# Comparing substitutions in a minibinder against YhcF

The target is YhcF, a DNA-binding transcriptional regulator of the GntR family.

Target sequence: MELTVDPSDPLPPYEQVRRRLHDLITAGALADDERLPPVRQLAGDLGLAAGTVARAYKLLEEEGLLLTRRGAGTRVRRSAGAGPRGRLLGEQTATFVARARELGFTADEIRRAVDGAL

Starting binder: SNKDEISFAFLKILLLTELIDVLKKYPNASKKEKEEAIEKILKKGEKILQKKKYFVDEDGKKIKLTEENREEVIKAALKILKKDLLKYAEKNN

Folding the sequences together gives this model.
């Protein structure tokens, strides 16, 4: 299974987990506001220490890709900002970016277009 | 223990990871070829689930897999996972 940590990879286990989750989130395979497994559950599933998975989740939160809320667990955060206003902006942004990529624009071109419109 | 239990969320991450890797390897796959890949991926997911004693569903509820409920619980989970995989494959045409 390709999600498991590869001990021959020079990257630390927490970085391997972080990178795979990052790729799933940025590829859109995990939707905005989708719930991730609790740290202990994923750690058990991967055969890793809970601290390893917790570190990966924390790094993704610092990158703005996850949000942890009491009672709601850890969820994917692809939207800018927080709350309902930020979610609305994030949904419009995701639609725009998806269409721009279908037209063949690169990430740098998209960034410049957004900057120009501000 | 992780050997006796699997969560829906982990299984989803695992199967989506495999689908992403397949689609990267075969960027020109037809709709039919994508659906065939998804069926193979779901069969791998089913084999994993058949080996487990406990399943944590998408709501976080822990379910003991018995001879009486195993097929129904697994079929329901795979139905949802198939929808998730097809949605991703369609989005990435």
């Amino acid at each position: 299974m390709e999600l498991t940590v590869d001990p021959s990879d020079p990257l630390p286990p927490y970085e391997q987990v972080r990178r795979r989750l990052h790729d799933l989130i940025t590829a859109g395979a995990l939707a905005d506001d989708e719930r991730l497994p609790p740290v202990r559950q994923l750690a058990g599933d991967l055969g890793l220490a809970a601290g390893t998975v917790a570190r990966a989740y924390k790094l993704l939160e610092e990158e703005g890709l996850l949000l942890t809320r009491r009672g709601a667990g850890t969820r994917v955060r692809r939207s800018a900002g927080a709350g309902p206003r930020g979610r609305l902006l994030g949904e419009q942004t995701a639609t725009f970016v998806a269409r721009a990529r279908e037209l063949g624009f690169t990430a740098d071109e998209i960034r410049r277009a957004v900057d120009g419109a501000l | 223990s992780n050997k006796d239990e699997i969560s829906f969320a982990f299984l989803k991450i695992l199967l989506l990871t495999e689908l992403i890797d397949v689609l990267k390897k075969y960027p020109n796959a037809s709709k039919k070829e994508k659906e065939e890949a998804i069926e193979k991926i779901l069969k791998k997911g089913e084999k994993i689930l058949q080996k487990k004693k406990y399943f944590v569903d998408e709501d976080g509820k822990k379910i003991k897999l018995t001879e009486e409920n195993r097929e129904e619980v697994i079929k329901a989970a795979l139905k949802i996972l198939k929808k998730d995989l097809l949605k991703y494959a369609e989005k990435n045409n």

All structures and effects on binding described here are computed predictions, not measurements.

## The contacts with target Arg20, Gln41 and the Gly28 loop

The first design, D21E, comes out level with the starting binder in the prediction. Asp21, on the binder's first helix, forms a salt bridge with target Arg20. Glutamate keeps the charge but is one carbon longer, and it finds no steady partner. This suggests the bridge contributes little. The starting binder remains the parent, meaning the best design so far, on which the next is built.

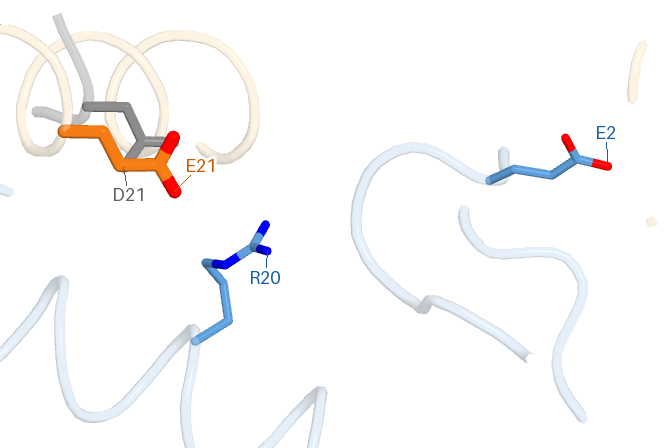
D21E beside target Glu2 and Arg20, with the old side chain in gray, the new one in orange and target residues in blue. Dashes in these pictures mark polar contacts in a single prediction; the description keeps to bonds found in a majority of the models.

E5Y+S7N falls behind the parent in the prediction and is dropped. On the binder's first strand, Glu5 hydrogen-bonds to target Gln41, while Ser7 rests against Gln41 and hydrogen-bonds to target Asp45. With tyrosine and asparagine there, the binder cannot be placed reliably. The larger side chains may disrupt these polar contacts, but neither can be blamed individually.

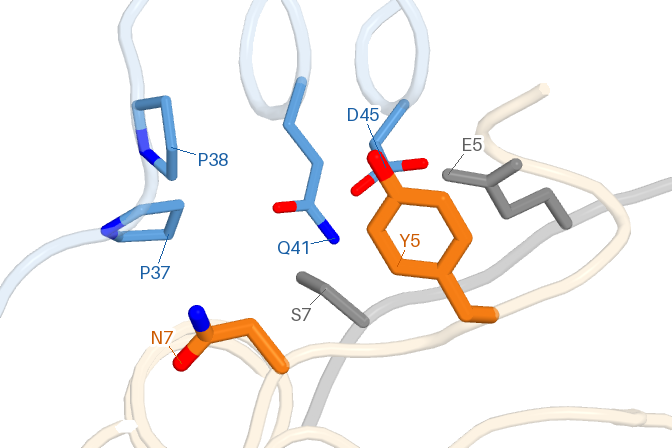
E5Y+S7N with target Pro37, Pro38, Gln41 and Asp45.

With D21L+Y88F, the prediction is about even, so the parent stays. Binder Leu21 gives up the salt bridge to target Arg20 and only grazes target Glu2. On the binder's third helix, Tyr88 lies against target Gly28 and Ala29, and phenylalanine keeps those contacts while adding target Ala27. The ring seems able to cover these small residues without its hydroxyl.

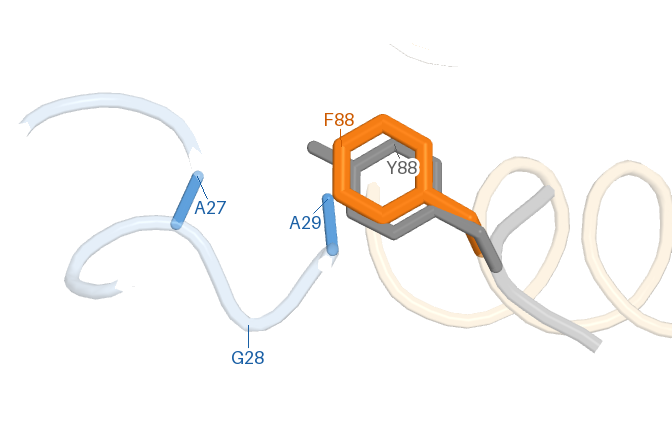
Y88F next to target Ala27, Gly28 and Ala29.

T17S+Y88F comes out ahead in the prediction and becomes the parent. Binder Phe88 again covers target Ala27 through Ala29. On the first helix, binder Ser17 sits against target Arg20 as threonine did, with one methyl group fewer. Since Y88F also appears in the previous, level design, it is tempting to credit serine, but D21L could have masked a benefit there.

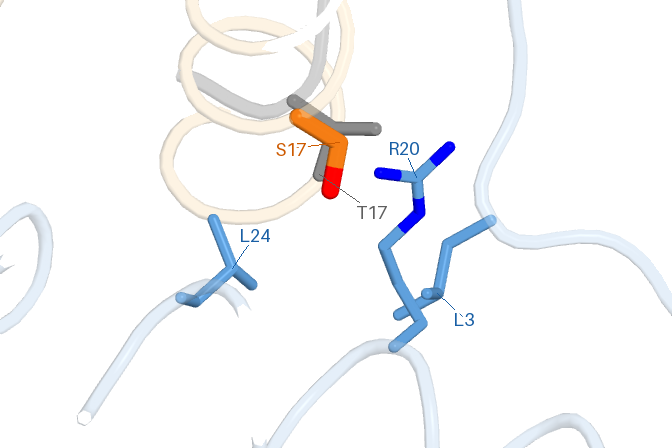
T17S among target Leu3, Arg20 and Leu24.

## The hydrophobic face and its edges

F10I+F88E lands behind the new parent and is set aside. Phe10, on the binder's first helix, nestles among target Leu3, Leu42, Asp45 and Leu46. The smaller isoleucine loses Leu3 and Leu46 and meets target Pro37 and Gln41 instead. Binder Glu88 hardly reaches the patch that the ring covered.

Elsewhere, binder Ser7 loses its contact with target Gln41 and its hydrogen bond to Asp45, and binder Ile13 leaves target Leu24, although binder Lys91 gains a hydrogen bond to the backbone of target Ala27. Both rings plausibly suit their largely nonpolar surroundings better than the replacements do, but their effects are not separated.

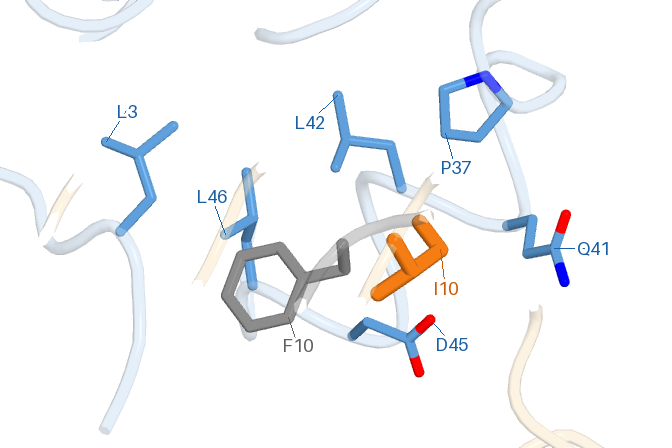
F10I with target Leu3, Pro37, Gln41, Leu42, Asp45 and Leu46.

The prediction puts N2D+L16V far behind, and neither substitution is kept. In the parent, binder loop residue Asn2 skims target Gly44, and Leu16 on the first helix leans on target Ala29. The variant has no dependable binding arrangement to inspect. Valine is shorter and less comfortable in a helix than leucine, and aspartate adds a negative charge, so either could contribute.

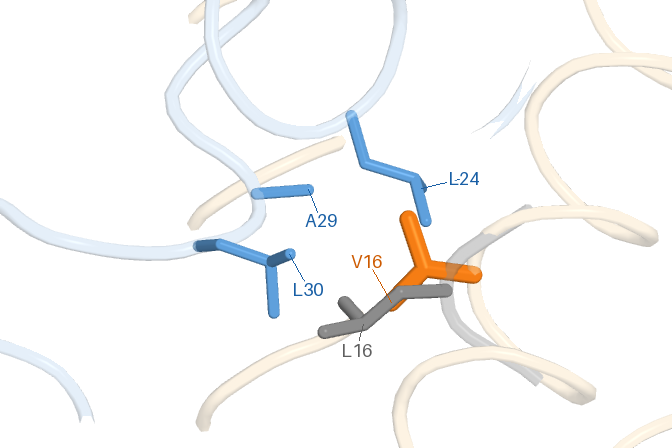
L16V near target Leu24, Ala29 and Leu30.

N92I makes no appreciable difference to the prediction and is not retained. Near the end of the binder's third helix, asparagine and isoleucine alike only brush target Ala27. A hydrophobic side chain probably has little surface to bury here.

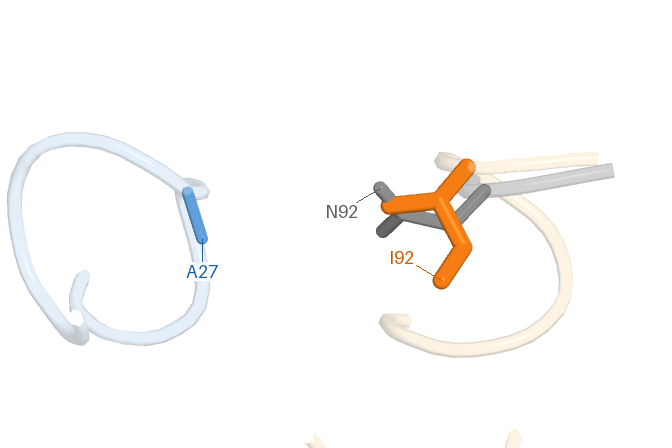
N92I beside target Ala27.

I20L comes out far ahead in the prediction and is carried forward. On the binder's first helix, Ile20 contacts target Leu24, Ala27 and Ala29. Leu20 instead contacts Asp23, Leu24 and Ala27, all along one target helix. Binder Ser7 also gains a hydrogen bond to target Gln41, while binder Ile13 loses touch with target Leu24.

As the only substitution, I20L gets the credit. The two side chains are the same size, so shape is the likely reason: leucine branches farther from the backbone, which suits a helix and may let the two helices fit together better.

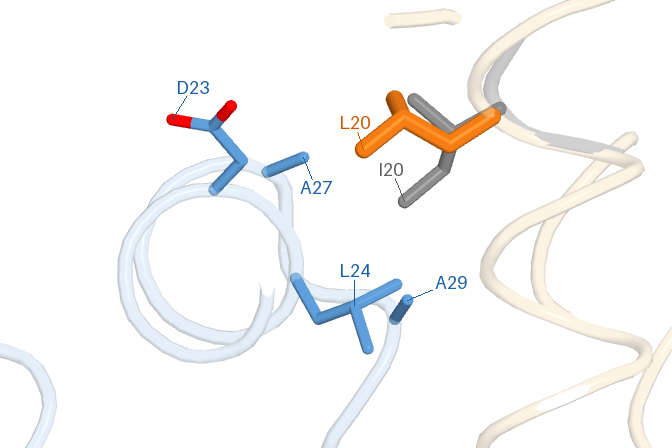
I20L with target Asp23, Leu24, Ala27 and Ala29.

N2T+S17H trails this parent in the prediction and goes no further. Binder Thr2 preserves asparagine's contact with target Gly44, including a hydrogen bond to its backbone. Binder Ser17 now hydrogen-bonds to target Arg20 and lies against both Arg20 and Leu24. Histidine still touches both, but the hydrogen bond disappears, as does the salt bridge from binder Asp21 to Arg20. Crowding by the ring is a reasonable explanation, although N2T is not ruled out.

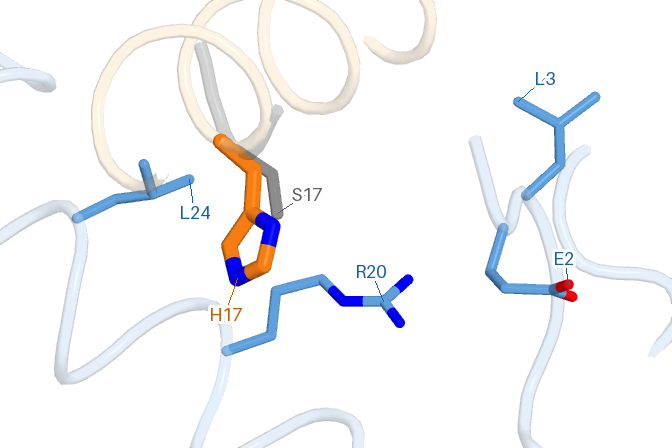
S17H among target Glu2, Leu3, Arg20 and Leu24.

## The target's N-terminus and the surface from Pro37 to Leu46

For L14K+K91R the prediction is essentially a tie, leaving the parent unchanged. Leu14, on the binder's first helix, scarcely reaches target Leu3, whereas lysine lies against target Glu2 and forms a salt bridge with it. Binder Arg91 turns a glancing contact with target Gly28 into a hydrogen bond to its backbone. Meanwhile, binder Ser7 loses its bond to target Gln41. New polar contacts may do little more than repay the cost of displacing water.

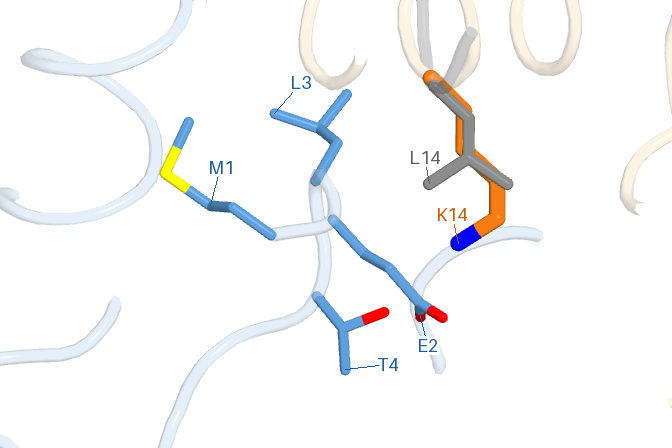
L14K alongside target Met1, Glu2, Leu3 and Thr4.

A9G+L14F moves ahead in the prediction and takes over as parent. Ala9, on the binder's first helix, rests on target Pro37, which glycine only just touches. Binder Phe14 replaces leucine's faint contact with target Leu3 by lying against target Glu2. Target Gln41 also gains a hydrogen bond from binder Glu5 and a contact with Val56 on the binder's second strand. Removing the methyl may allow a closer approach while the ring adds contact surface, but the gain belongs to the pair.

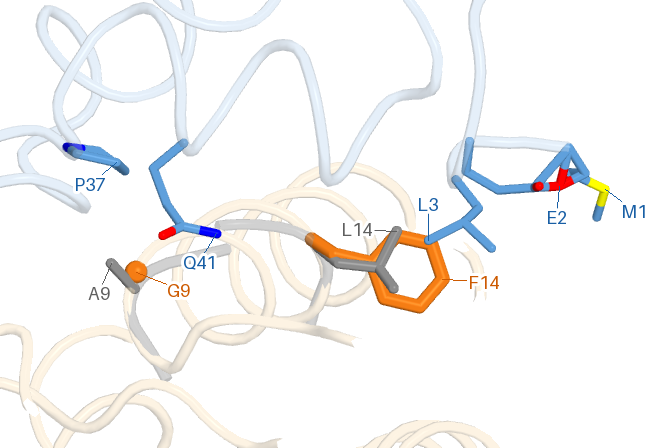
A9G+L14F with target Met1, Glu2, Leu3, Pro37 and Gln41.

S7A+F10Y comes out behind and is discarded. Binder Ala7 keeps the contact with target Gln41 and the backbone hydrogen bond to target Asp45, but cannot make serine's side-chain bond to Asp45. Binder Tyr10 stays against target Leu42, Asp45 and Leu46 while losing Leu3, and binder Val56 leaves Gln41. The cost could come from removing a paired hydroxyl, from placing a new one among leucines, or from both.

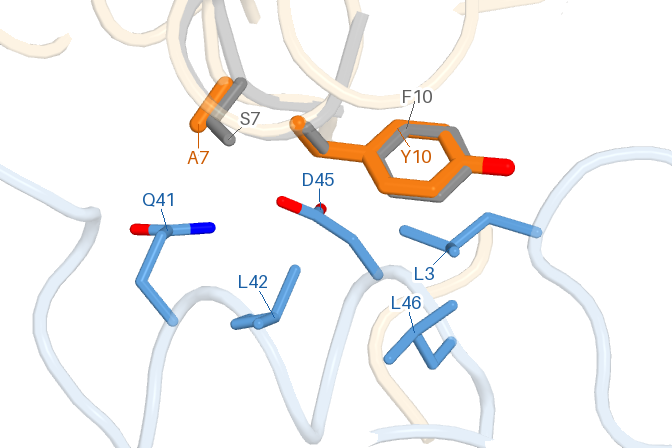
S7A+F10Y with target Leu3, Gln41, Leu42, Asp45 and Leu46.

A29L leaves the prediction about where it was and is not adopted. This binder loop position has no lasting contact with the target as either alanine or leucine. Binder Phe10 loses its contact with target Leu3 at no evident cost, which suggests that this particular contact is dispensable.

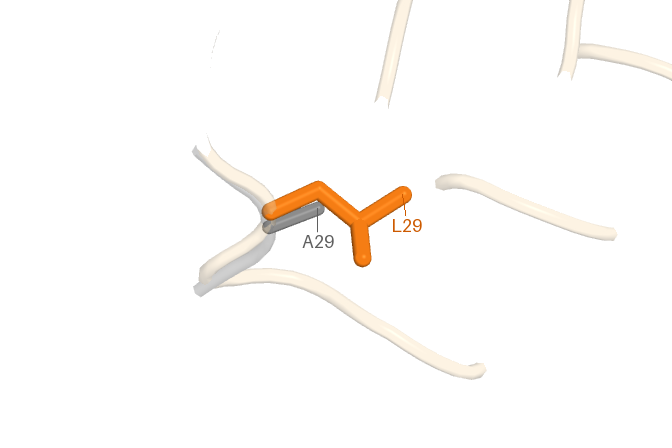
A29L in the binder, with no target residue near enough to be drawn.

E5T+I6K also finishes level, and the parent stands. Binder Thr5 lacks glutamate's hydrogen bond to target Gln41 and merely grazes target Asp45. Next to it on the strand, Lys6 hydrogen-bonds to the backbone of Asp45, a residue that isoleucine hardly touched. Binder Ile13 picks up target Leu42, while binder Phe10 and Val56 lose target Leu3 and Gln41, respectively. The gains and losses may roughly cancel.

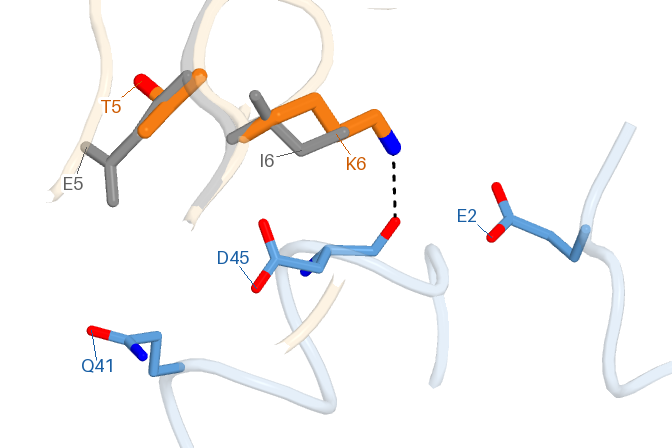
E5T+I6K near target Glu2, Gln41 and Asp45.

On its own, G9T drops behind in the prediction, so glycine stays. Threonine makes fuller contact with target Pro37, and binder Ile48 reaches target Met1, yet binder Glu5 and Val56 both lose target Gln41. A branched side chain here probably acts as a wedge, improving its own contact while holding other parts of the binder away.

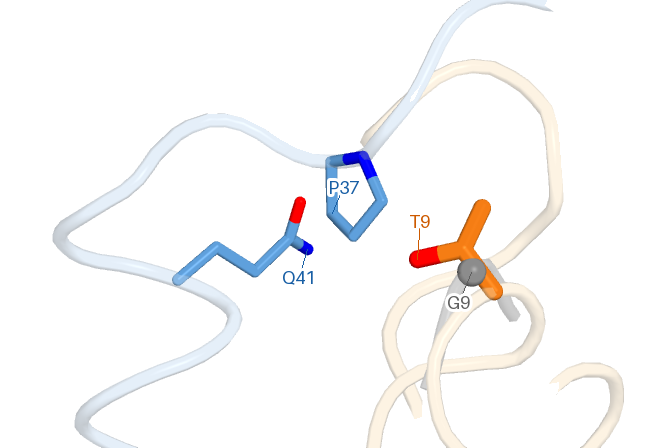
G9T beside target Pro37 and Gln41.

## Along the first helix and its charged flanks

K24R+E90D comes out even with the parent and is not kept. Binder Lys24 forms a salt bridge with target Asp23, and arginine preserves it while lying more fully against that residue. Binder position 90, on the third helix, has no steady target contact with either acid. Binder Ile13 adds a contact with target Leu42, with no evident overall benefit.

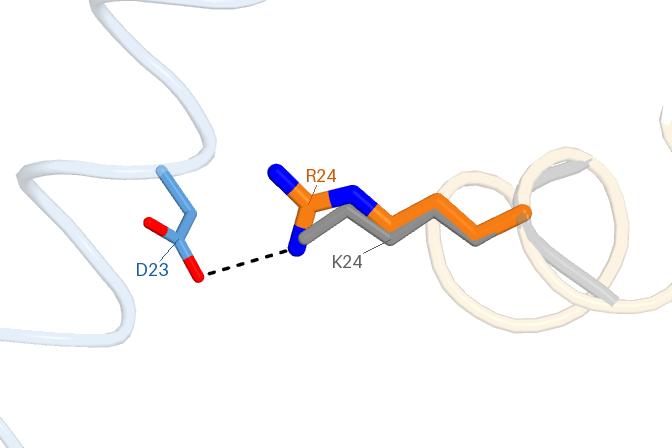
K24R facing target Asp23.

With E5K+L16V, the design falls behind in the prediction and the parent is retained. Binder Lys5 reverses the charge, loses the hydrogen bond to target Gln41 and only skims target Asp45. Binder Val16 keeps target Ala29 and adds Leu24, but binder Lys91 loses its hydrogen bond to the backbone of target Gly28. Both designs containing L16V trail their parents, which casts suspicion on valine without isolating it.

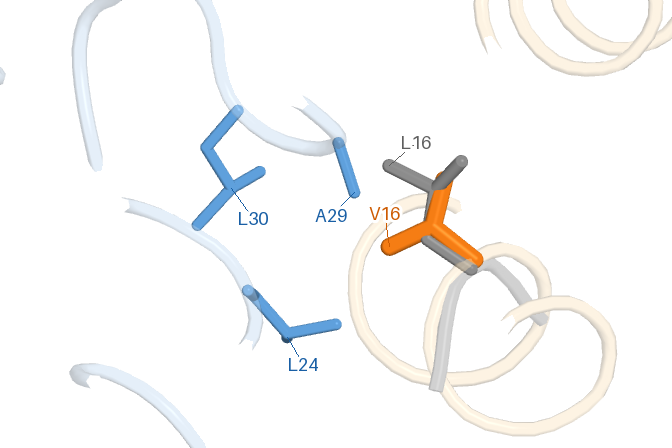
L16V with target Leu24, Ala29 and Leu30.

The prediction for K24R+K43E is again level, so nothing is carried forward. Binder Arg24 maintains the salt bridge and fuller contact with target Asp23. Position 43, on the binder's second helix, makes no steady target contact with either charge. Lysine and arginine appear interchangeable opposite Asp23.

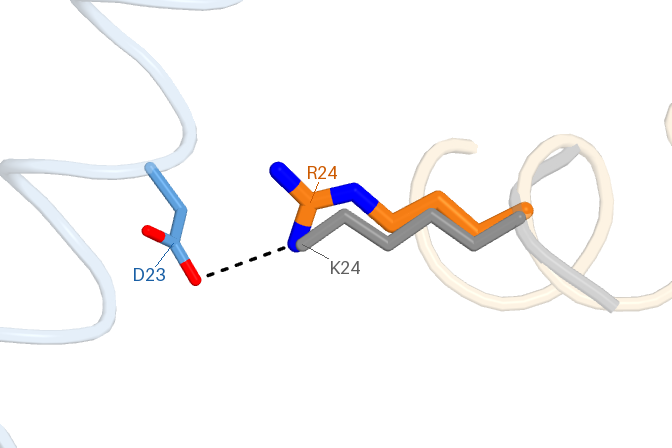
K24R next to target Asp23.

G9E+E18K comes out far behind in the prediction and is rejected. Binder Glu18 sits near the similarly charged target Glu2, and lysine removes that potential repulsion but finds no steady partner. Binder Glu9 presses against target Pro37, which glycine only brushed. As with G9T, binder Ile48 gains target Met1 and binder Val56 loses target Gln41. The repeated pattern points toward crowding at position 9, though E18K may share responsibility.

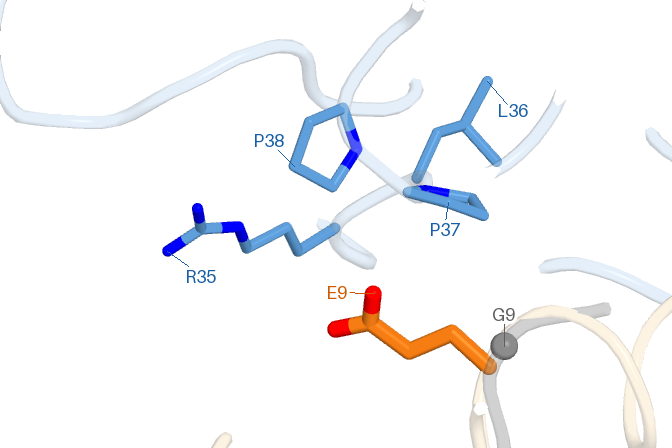
G9E with target Arg35, Leu36, Pro37 and Pro38.

## The interface as a whole

The best design of the series carries A9G+L14F+T17S+I20L+Y88F. It comes out far ahead of the starting binder in the prediction, and its interface is modelled with confidence.

Final binder: SNKDEISFGFLKIFLLSELLDVLKKYPNASKKEKEEAIEKILKKGEKILQKKKYFVDEDGKKIKLTEENREEVIKAALKILKKDLLKFAEKNN

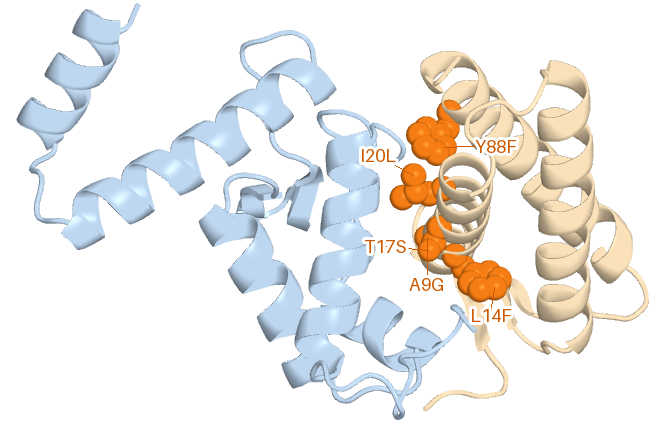
The final complex, with the target in pale blue, the binder in pale orange and side chains that differ from the start as orange spheres.

The predictions favor a binder whose first helix presents a well-fitted hydrophobic face. The clearest preference is leucine over isoleucine at binder position 20, against target Asp23 and Leu24. The best design also sets Phe10 against target Leu42 and Leu46, Ile13 against target Leu21 and Pro37, Phe14 against target Glu2, and Leu16 against target Ala29. From the third helix, Phe88 covers target Ala27 through Ala29. Small residues appear to suit the spaces between, with Gly9 opposite target Pro37 and Ser17 bonded to target Arg20.

Around that face, the favored design uses binder Glu5 and Ser7 to hydrogen-bond with target Gln41 and Asp45. Binder Lys12, Asp21 and Lys24 pair with target Glu34, Arg20 and Asp23, respectively. Some of these contacts are negotiable, since designs with Thr5, Glu21, Leu21 or Arg24 come out level.

The predictions argue most directly against bulk at binder position 9. On the less certain evidence of paired substitutions, they also discourage histidine at 17, valine at 16, glutamate at 88, tyrosine or lysine at 5, and replacing Ser7 or Phe10. Across this series, predicted binding responds more to side-chain fit along the first helix than to added polar contacts at its edges.